The target is a nucleic acid binding OB-fold protein (tRNA/helicase-type) from Pseudomonadota, with this sequence: MRAGARGAALAFACAIALAGCDYLPFGYTSIKEITEAPARFKGKEIKLKGKAEGATSLLGFRAFLLRDDTGEIMVVTTGELPASGASVALKGTVKSAMIIGGSSVGLRVEETKRLR

The starting antibody Fv, with its heavy chain (HC) and light chain (LC) each numbered sequentially, is: VH: DVQLQESGPSLVKPSQTLSLTCSVTGDSISSDSWSWIRKFPGNRLEYMGYVNLKGTTGYNPSLKSRISITRDTSKNQYYLDLNSVTTEDTATYYCANTDLDYWGQGTLVTVSA VL: DIVLTQSPATLSVTPGNSVSLSCRASQSVEVWLHWYQQKSHESPRLLIKYRSTRASGIPSRFRGRGRGTRFRLSINSVETEDFGMYFCQQIHNDLYTFGGGTKLEIK

Predicted complex (target, then binder):
């Protein structure tokens, strides 16, 4: 977005109207981009950032909920579980168990590397 | 399309073993974790347990001495065995995926002499 | 272990009106609470994940909120298709538990 308010906002506030757009600086993917079109990310390693919102042992895995301005998603990890409220940046791959009626079931990110 | 279907007896006598099968079509069971849940008369739901991607199981402690969940990846099926049933085990039994966001249709099992 | 208490047990409503259903946990489940709908002769259907995230395909009239021990499900402008049972579920630890349910019925 460029002209008028949209053009000025594009420089630093791209999350206002288009939330989770591909042009986010530093190569981070918004959670909404993943949840709205998970098949787009199949086979790709992505970067996420946000705040951790608790931790659980889920069916024999370690997991936490990661929240950014656009949404939240489960992250499964073999690494250290972050403290609740901690800022987290990570690399991971998008996984789902199955696709039913165009919707992903079991949608999660499997962390491959903790960045912060 | 992925589908889950429960099968097994609808009537089991007290003290016997209740054995159910969940057949999964449209995807491999080795790609997810799978659960058994039951609904009692009066609408109370109870999570029974799971088998995960690695074949590791976890069970509700109230059932731990009586329950076994197994899988056969070559048949794309997973199973519930519940030993030493009583009339209090009468329920509709459901298979479901890990997030419990997709469930089979359920099968009513009555435990009666 | 973690007991979820739902109230009311039954809620009668005229279509078009809004309702709010309560779920209280005996100890904190943080954000790890889901809501399910089950209509007569159907399997449970996931409505809300993680206290407030709508599952795919769920209408925006369904909204969840809460954290810790107190959670609510709101249904704005109830439609005739919304009548049935509603359950909360916690997934804080491997021992998942369900609430006793709230029946939503036509007034």
């Amino acid at each position: 977005m460029r002209a008028g308010a949209r053009g000025a906002a594009l420089a630093f506030a791209c999350a206002i109207a288009l939330a989770g757009c591909d042009y986010l600086p530093f190569g981070y993917t918004s959670i909404k981009e993943i949840t709205e079109a998970p098949a787009r990310f199949k086979g790709k390693e992505i970067k996420l950032k946000g705040k951790a919102e608790g931790a659980t042992s889920l069916l024999g895995f370690r997991a936490f909920l990661l929240r950014d301005d656009t949404g939240e998603i489960m992250v499964v990890t073999t690494g250290e579980l972050p403290a609740s409220g901690a800022s987290v940046a990570l690399k991971g791959t998008v996984k789902s168990a199955m696709i039913i009626g165009g919707s992903s079931v079991g949608l999660r990110v499997e962390e491959t590397k903790r960045l912060r | 399309d992925v589908q889950l279907q429960e099968s097994g007896p609808s009537l089991v006598k007290p003290s016997q073993t209740l054995s159910l099968t969940c057949s999964v079509t449209g995807d491999s069971i080795s790609s997810d974790s799978w659960s058994w849940i039951r609904k009692f008369p009066g609408n109370r739901l109870e999570y029974m347990g799971y088998v995960n991607l690695k074949g590791t199981t976890g069970y509700n402690p109230s059932l731990k001495s009586r329950i076994s969940i197994t899988r056969d990846t070559s048949k794309n099926q997973y199973y519930l065995d519940l030993n030493s049933v009583t009339t209090e085990d009468t329920a509709t039994y459901y298979c479901a995926n890990t997030d419990l966001d997709y469930w089979g249709q359920g099968t009513l099992v009555t435990v009666s002499a | 272990d973690i007991v979820l208490t739902q109230s009311p047990a039954t809620l009668s409503v005229t279509p078009g009106n809004s309702v709010s259903l309560s779920c209280r946990a005996s100890q904190s489940v943080e954000v790890w609470l889901h809501w399910y709908q089950q209509k007569s002769h159907e399997s449970p259907r996931l409505l809300i994940k993680y206290r407030s995230t709508r599952a795919s395909g769920i209408p925006s009239r369904f909204r969840g909120r809460g954290r810790g021990t107190r959670f609510r499900l709101s249904i704005n402008s109830v439609e005739t298709e919304d009548f049935g049972m509603y359950f909360c579920q916690q997934i804080h630890n491997d021992l998942y538990t369900f609430g006793g349910g709230t029946k939503l019925e036509i007034k």

None of these binders has been made or tested, and all structures and binding effects are predictions.

The first step changes R to L at LC position 51, in CDR-L2. The arginine forms salt bridges with target E53 and E72, although it also lies near the like-charged target R67. Set against the starting design, the variant is predicted to bind less well. No reliable model of the complex emerges, but leucine cannot pair with either glutamate, which probably explains the loss.

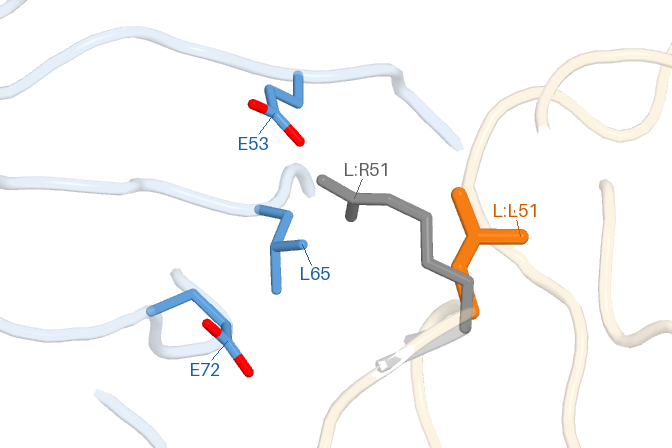
R to L at LC position 51 beside target E53, L65 and E72, with the old side chain gray, the new one orange and target residues blue. In every panel, a dashed line is a polar contact in that particular model; the discussion ignores those that don't recur across predictions.

The next step changes T to E at HC position 98, in CDR-H3, where threonine rests against target L59. Predicted affinity stands below that of the starting design. The glutamate cannot be placed with confidence, though a longer, charged side chain is plausibly a poor neighbor for leucine.

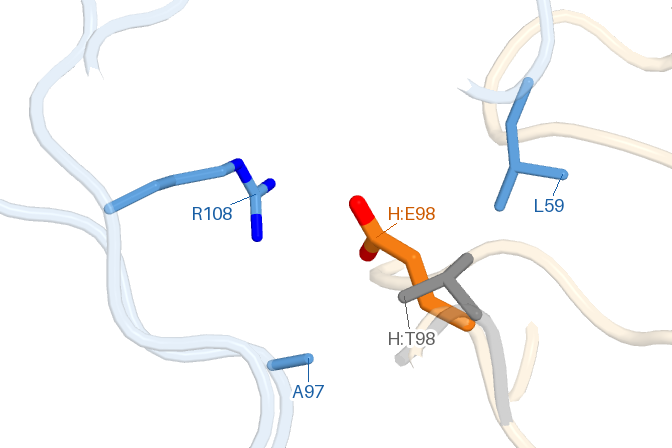
T to E at HC position 98, with target L59, A97 and R108.

Two mutations follow together: Y to Q at LC position 50 and Y to D at LC position 96. The first tyrosine lies against target L65 and M74, the second against target L58 and L59. The pair greatly weakens predicted binding, and the binding mode becomes uncertain. Both mutations take an aromatic ring away from a hydrophobic patch, and their effects cannot be separated.

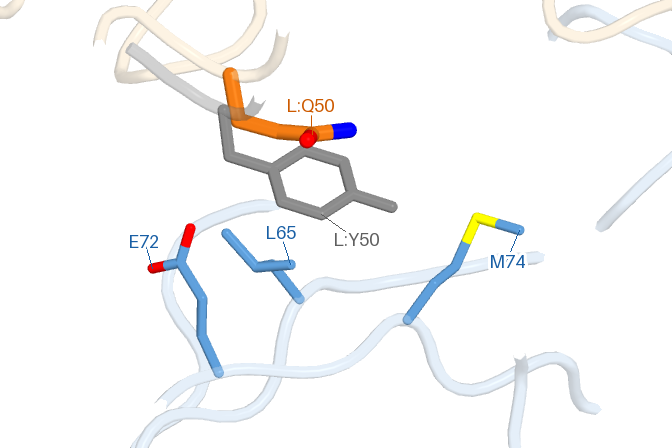
Y to Q at LC position 50, with target L65, E72 and M74.

V to K at LC position 31 replaces a CDR-L1 valine that touches target L65. In the presence of lysine, modelled binding appears diminished. There is no dependable structure to inspect, but a charge may be unwelcome at this nonpolar contact.

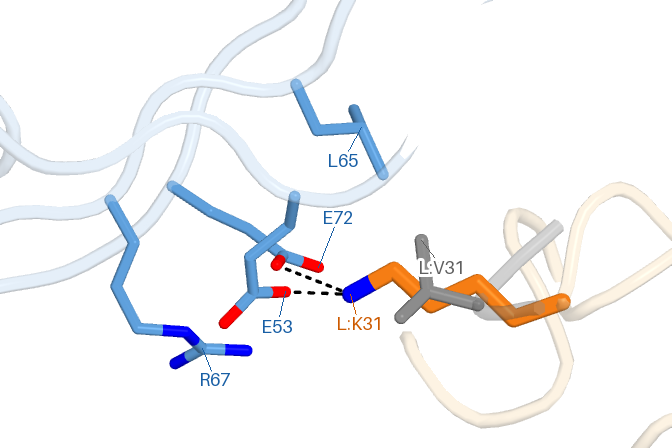
V to K at LC position 31, with target E53, L65, R67 and E72.

Back in CDR-H3, D to L at HC position 99 replaces an aspartate that hydrogen bonds to the backbone of target G106. Compared with the starting design, the variant has far superior predicted binding. Leucine packs against target L58, M74 and G106. These largely hydrophobic surroundings probably reward a nonpolar side chain more than a carboxylate, which is costly to strip of water. This variant becomes the best design so far.

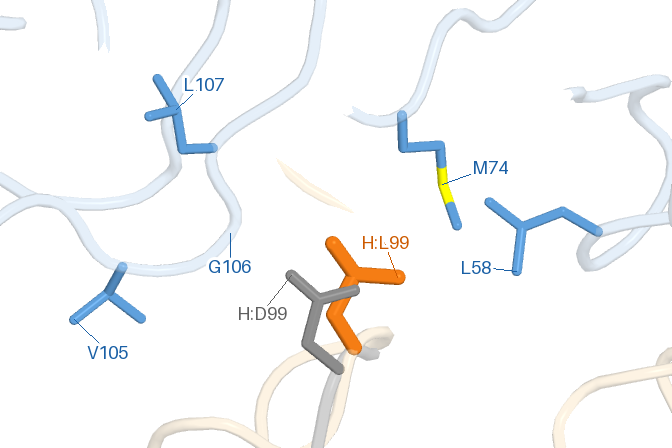
D to L at HC position 99, with target L58, M74, V105, G106 and L107.

Y to W at LC position 50 exchanges the ring that now contacts target L65, E72 and M74. Computed affinity is about level with that of the best design so far. Tryptophan keeps these contacts and adds target I73, suggesting that either aromatic ring covers the patch adequately. Tyrosine stays.

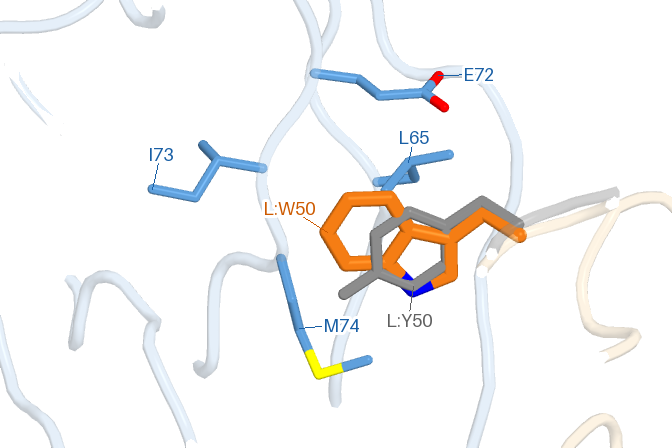
Y to W at LC position 50, with target L65, E72, I73 and M74.

Nearby, T to Y at LC position 53 replaces a threonine hydrogen bonded to target E72. The mutation is predicted to weaken binding. Tyrosine lies against target E72 and R67 and hydrogen bonds to the latter, while LC E30 loses its bond to the backbone of target A55. The large ring may shift the light chain unfavorably, and threonine is kept.

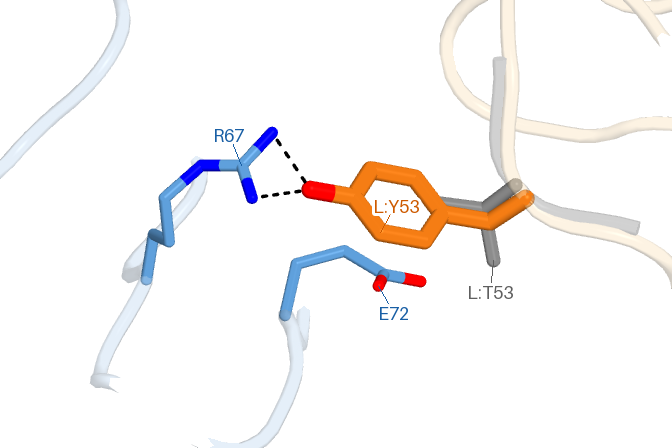
T to Y at LC position 53, with target R67 and E72.

D to E at HC position 32 lengthens a CDR-H1 side chain that touches target A97 and forms a salt bridge with target R108. With glutamate present, modelled binding appears essentially unaffected. Both interactions survive, so either acid seems able to reach the arginine. Aspartate remains.

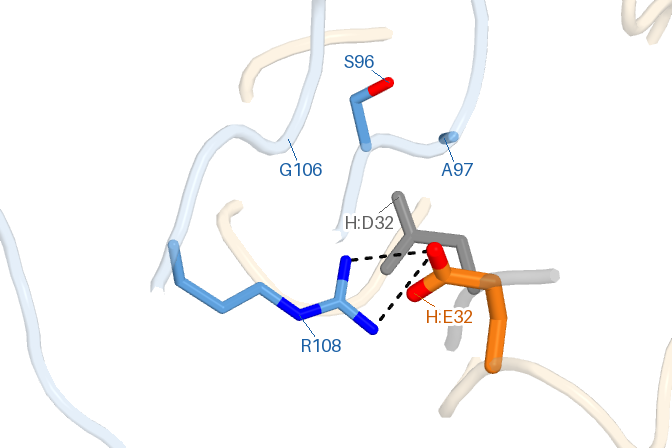
D to E at HC position 32, with target S96, A97, G106 and R108.

The next step combines V to I at LC position 31 with R to N at LC position 51. The valine touches target L65, and the arginine pairs with target E53. Against the best design so far, predicted binding is inferior, and neither mutation is kept. Isoleucine contacts target E53 and L65, while asparagine finds no stable partner. The lost salt bridge is a likely cause, consistent with the earlier leucine at position 51, although the isoleucine may contribute.

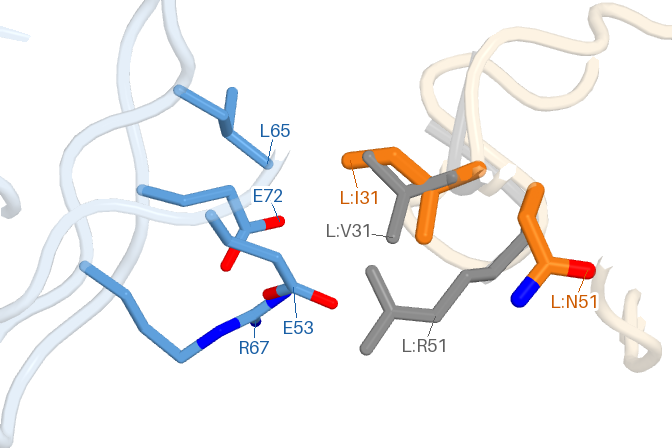
V to I at LC position 31 and R to N at LC position 51, with target E53, L65, R67 and E72.

In CDR-H3, N to D at HC position 97 accompanies D to G at HC position 101. The asparagine grazes target V105 and G106, while the aspartate packs against V105 and hydrogen bonds to the G106 backbone. Expected affinity stands roughly level with that of the best design so far, which is retained. The new aspartate touches target A97, and glycine only brushes V105. The hydrogen bond may be dispensable, or the two mutations may offset each other.

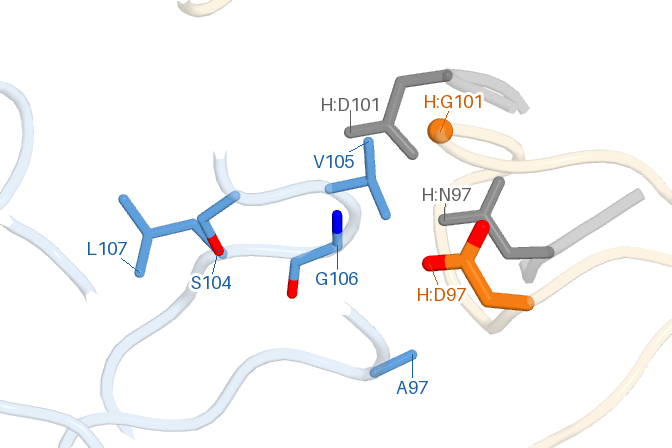
N to D at HC position 97 and D to G at HC position 101, with target A97 and S104 to L107.

T to G at HC position 98 removes the side chain that rests on target L59. This strengthens predicted binding and is carried forward. Glycine makes little contact with L59, and the start of the HC rearranges, with its D1 reaching target I99 and I100. The contacts give no clear explanation. Glycine may relieve crowding or let the loop settle, which would also fit the poor result with glutamate.

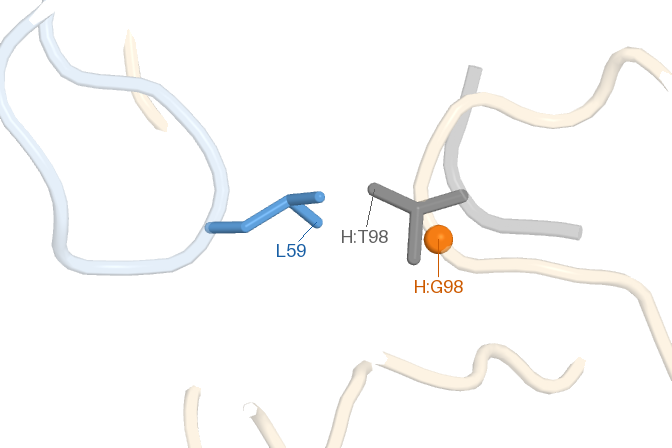
T to G at HC position 98, with target L59.

In CDR-H2, K to R at HC position 54 replaces a lysine lying against target F61. In the presence of arginine, computed binding appears much the same. It keeps the F61 contact and adds a hydrogen bond to the backbone of target G60, which perhaps offers little advantage over bonding to water. Lysine stays.

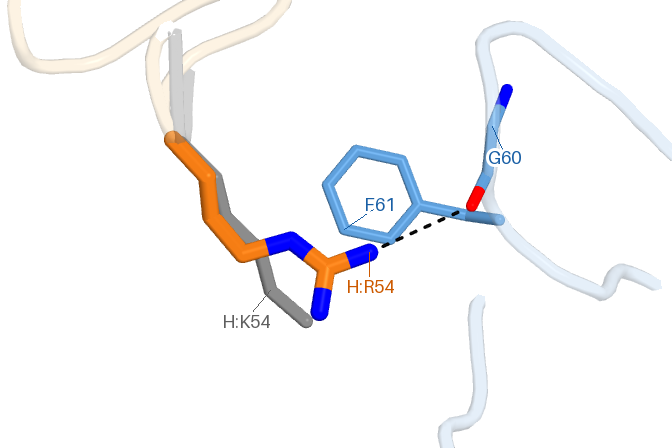
K to R at HC position 54, with target G60 and F61.

L to S at HC position 53 is then paired with T to I at LC position 53. The leucine packs against target F61, and the threonine hydrogen bonds to target E72. Set against the best design so far, the variant shows superior predicted binding, and both mutations are adopted. Serine scarcely reaches F61, isoleucine rests against E72, and HC D27 gains a salt bridge with target K42. Less bulk beside F61 may let the heavy chain seat better, but neither mutation can be credited alone.

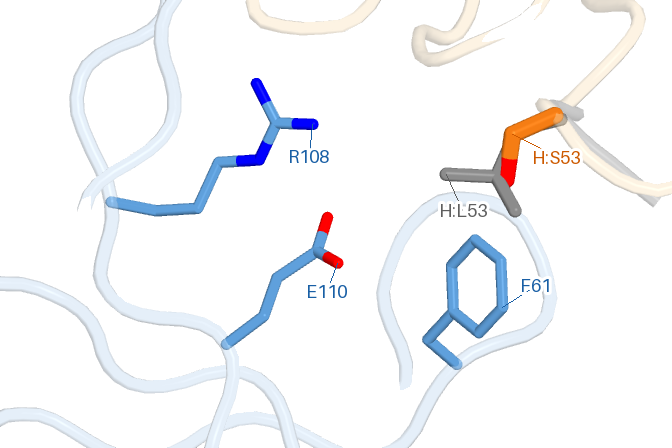
L to S at HC position 53, with target F61, R108 and E110.

In CDR-L3, I to E at LC position 91 replaces an isoleucine that contacts target L58. Predicted affinity is about equal to that of the best design so far. Glutamate also lies against L58, possibly using its methylene groups while its charge stays solvated. Isoleucine is retained.

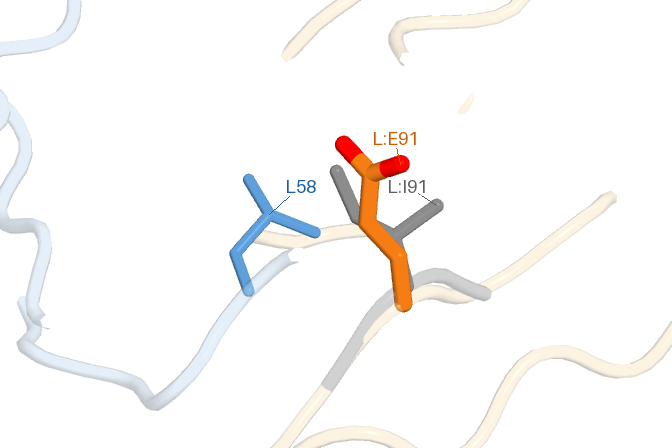
I to E at LC position 91, with target L58.

Next, N to T at HC position 52 comes with D to N at HC position 101. The asparagine hydrogen bonds to the backbone of target L59 and packs against target F61, while the aspartate contacts target V105 and the G106 backbone. Together the mutations sharply weaken predicted binding and are discarded. HC N101 preserves its predecessor's contacts, whereas HC T52 only skims L59, and the salt bridge to target K42 disappears. Suspicion falls on position 52, though it is not tested alone.

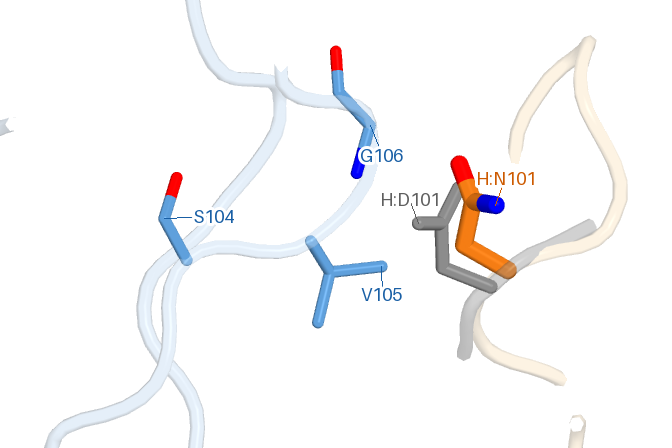
D to N at HC position 101, with target S104, V105 and G106.

G to I at HC position 98 and L to Y at HC position 100 both enlarge CDR-H3 side chains. The glycine grazes target L59, and the leucine has no consistent target contact. With both mutations present, modelled binding appears greatly diminished, so neither is kept. Isoleucine packs against L59, while tyrosine meets target S96, A97 and G106 and hydrogen bonds to R108. However, HC S31 loses its backbone bond to R108. The added bulk may displace neighboring loops, in keeping with a preference for glycine at position 98, but the tyrosine could also be responsible.

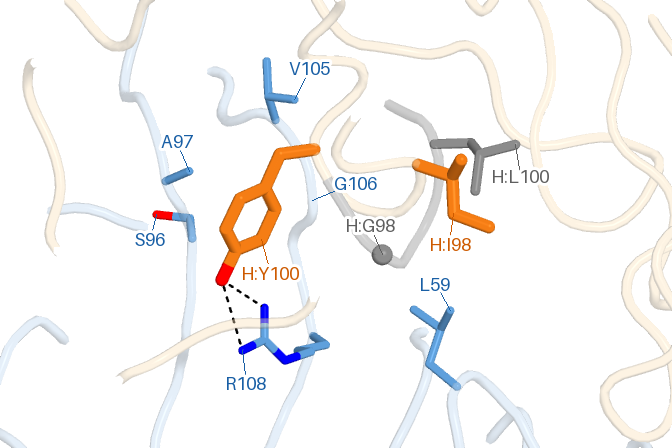
G to I at HC position 98 and L to Y at HC position 100, with the old binder laid onto the new pose beside target L59, S96, A97, V105, G106 and R108.

L to Q at HC position 99 replaces the leucine now nestled among target L58, L59, M74 and G106. Relative to the best design so far, predicted binding is inferior, and leucine stays. Glutamine still touches L58 and hydrogen bonds to the G106 backbone, but it loses L59 and M74. As with the original aspartate, a hydrogen bond seems a poor substitute for hydrophobic packing here.

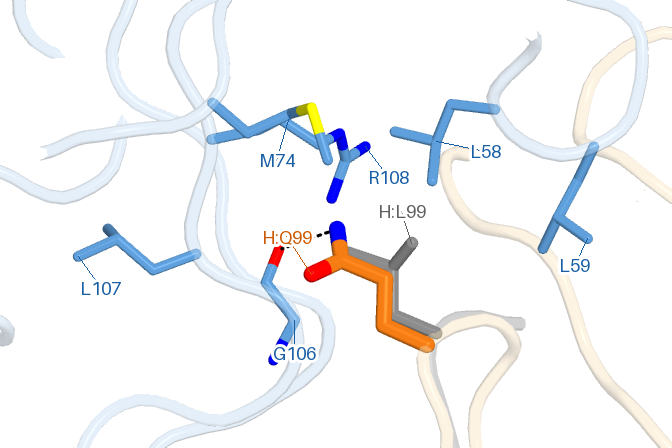
L to Q at HC position 99, with target L58, L59, M74, G106, L107 and R108.

S to V at HC position 53 replaces the serine that lies just within reach of target F61. Computed affinity falls below that of the best design so far, and serine is kept. Valine restores packing against F61, but HC L4 loses target M98 and HC W34 loses target A97. A larger nonpolar residue here may pull the heavy chain away from other contacts.

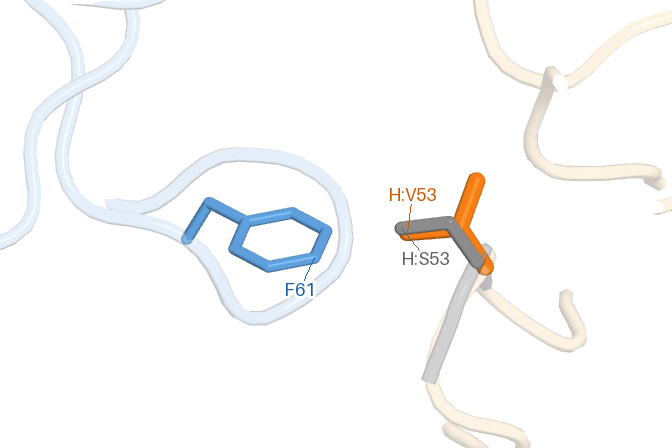
S to V at HC position 53, with target F61.

The best design overall carries L to S at HC position 53, T to G at HC position 98, D to L at HC position 99 and T to I at LC position 53. It is predicted to bind far better than the starting design, with a confidently modelled interface. Its sequence is: VH: DVQLQESGPSLVKPSQTLSLTCSVTGDSISSDSWSWIRKFPGNRLEYMGYVNSKGTTGYNPSLKSRISITRDTSKNQYYLDLNSVTTEDTATYYCANGLLDYWGQGTLVTVSA VL: DIVLTQSPATLSVTPGNSVSLSCRASQSVEVWLHWYQQKSHESPRLLIKYRSIRASGIPSRFRGRGRGTRFRLSINSVETEDFGMYFCQQIHNDLYTFGGGTKLEIK

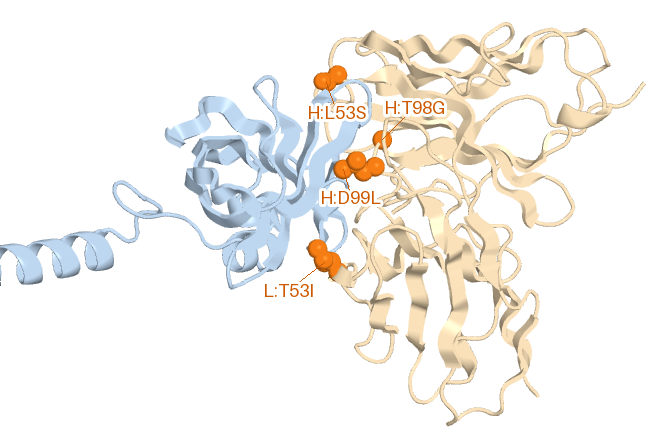
The whole final complex, with the target pale blue, the binder pale orange and the side chains that differ from the start as orange spheres.

For this target, the predictions favor nonpolar coverage of target L58, L59, L65 and M74. The clearest case is leucine at HC position 99, which outperforms both aspartate and glutamine. LC W32, LC Y96 and a tyrosine or tryptophan at LC position 50 supply aromatic packing on the same surface, and LC position 31 is better as valine than as lysine.

Around this core, the predictions favor arginine at LC position 51, facing target E53 and E72, and accept either acid at HC position 32, facing target R108. HC N52, which bonds to the backbone of target L59, appears worth preserving. Small residues suit two sites: glycine at HC position 98 and serine at HC position 53. Isoleucine at LC position 53 is supported only in combination with that serine.

The predictions argue against bulk at HC positions 53 and 98, tyrosine at LC position 53, and replacing both LC tyrosines at positions 50 and 96 with polar residues. Extra contacts do not by themselves improve predicted binding, particularly when they come at the expense of packing elsewhere.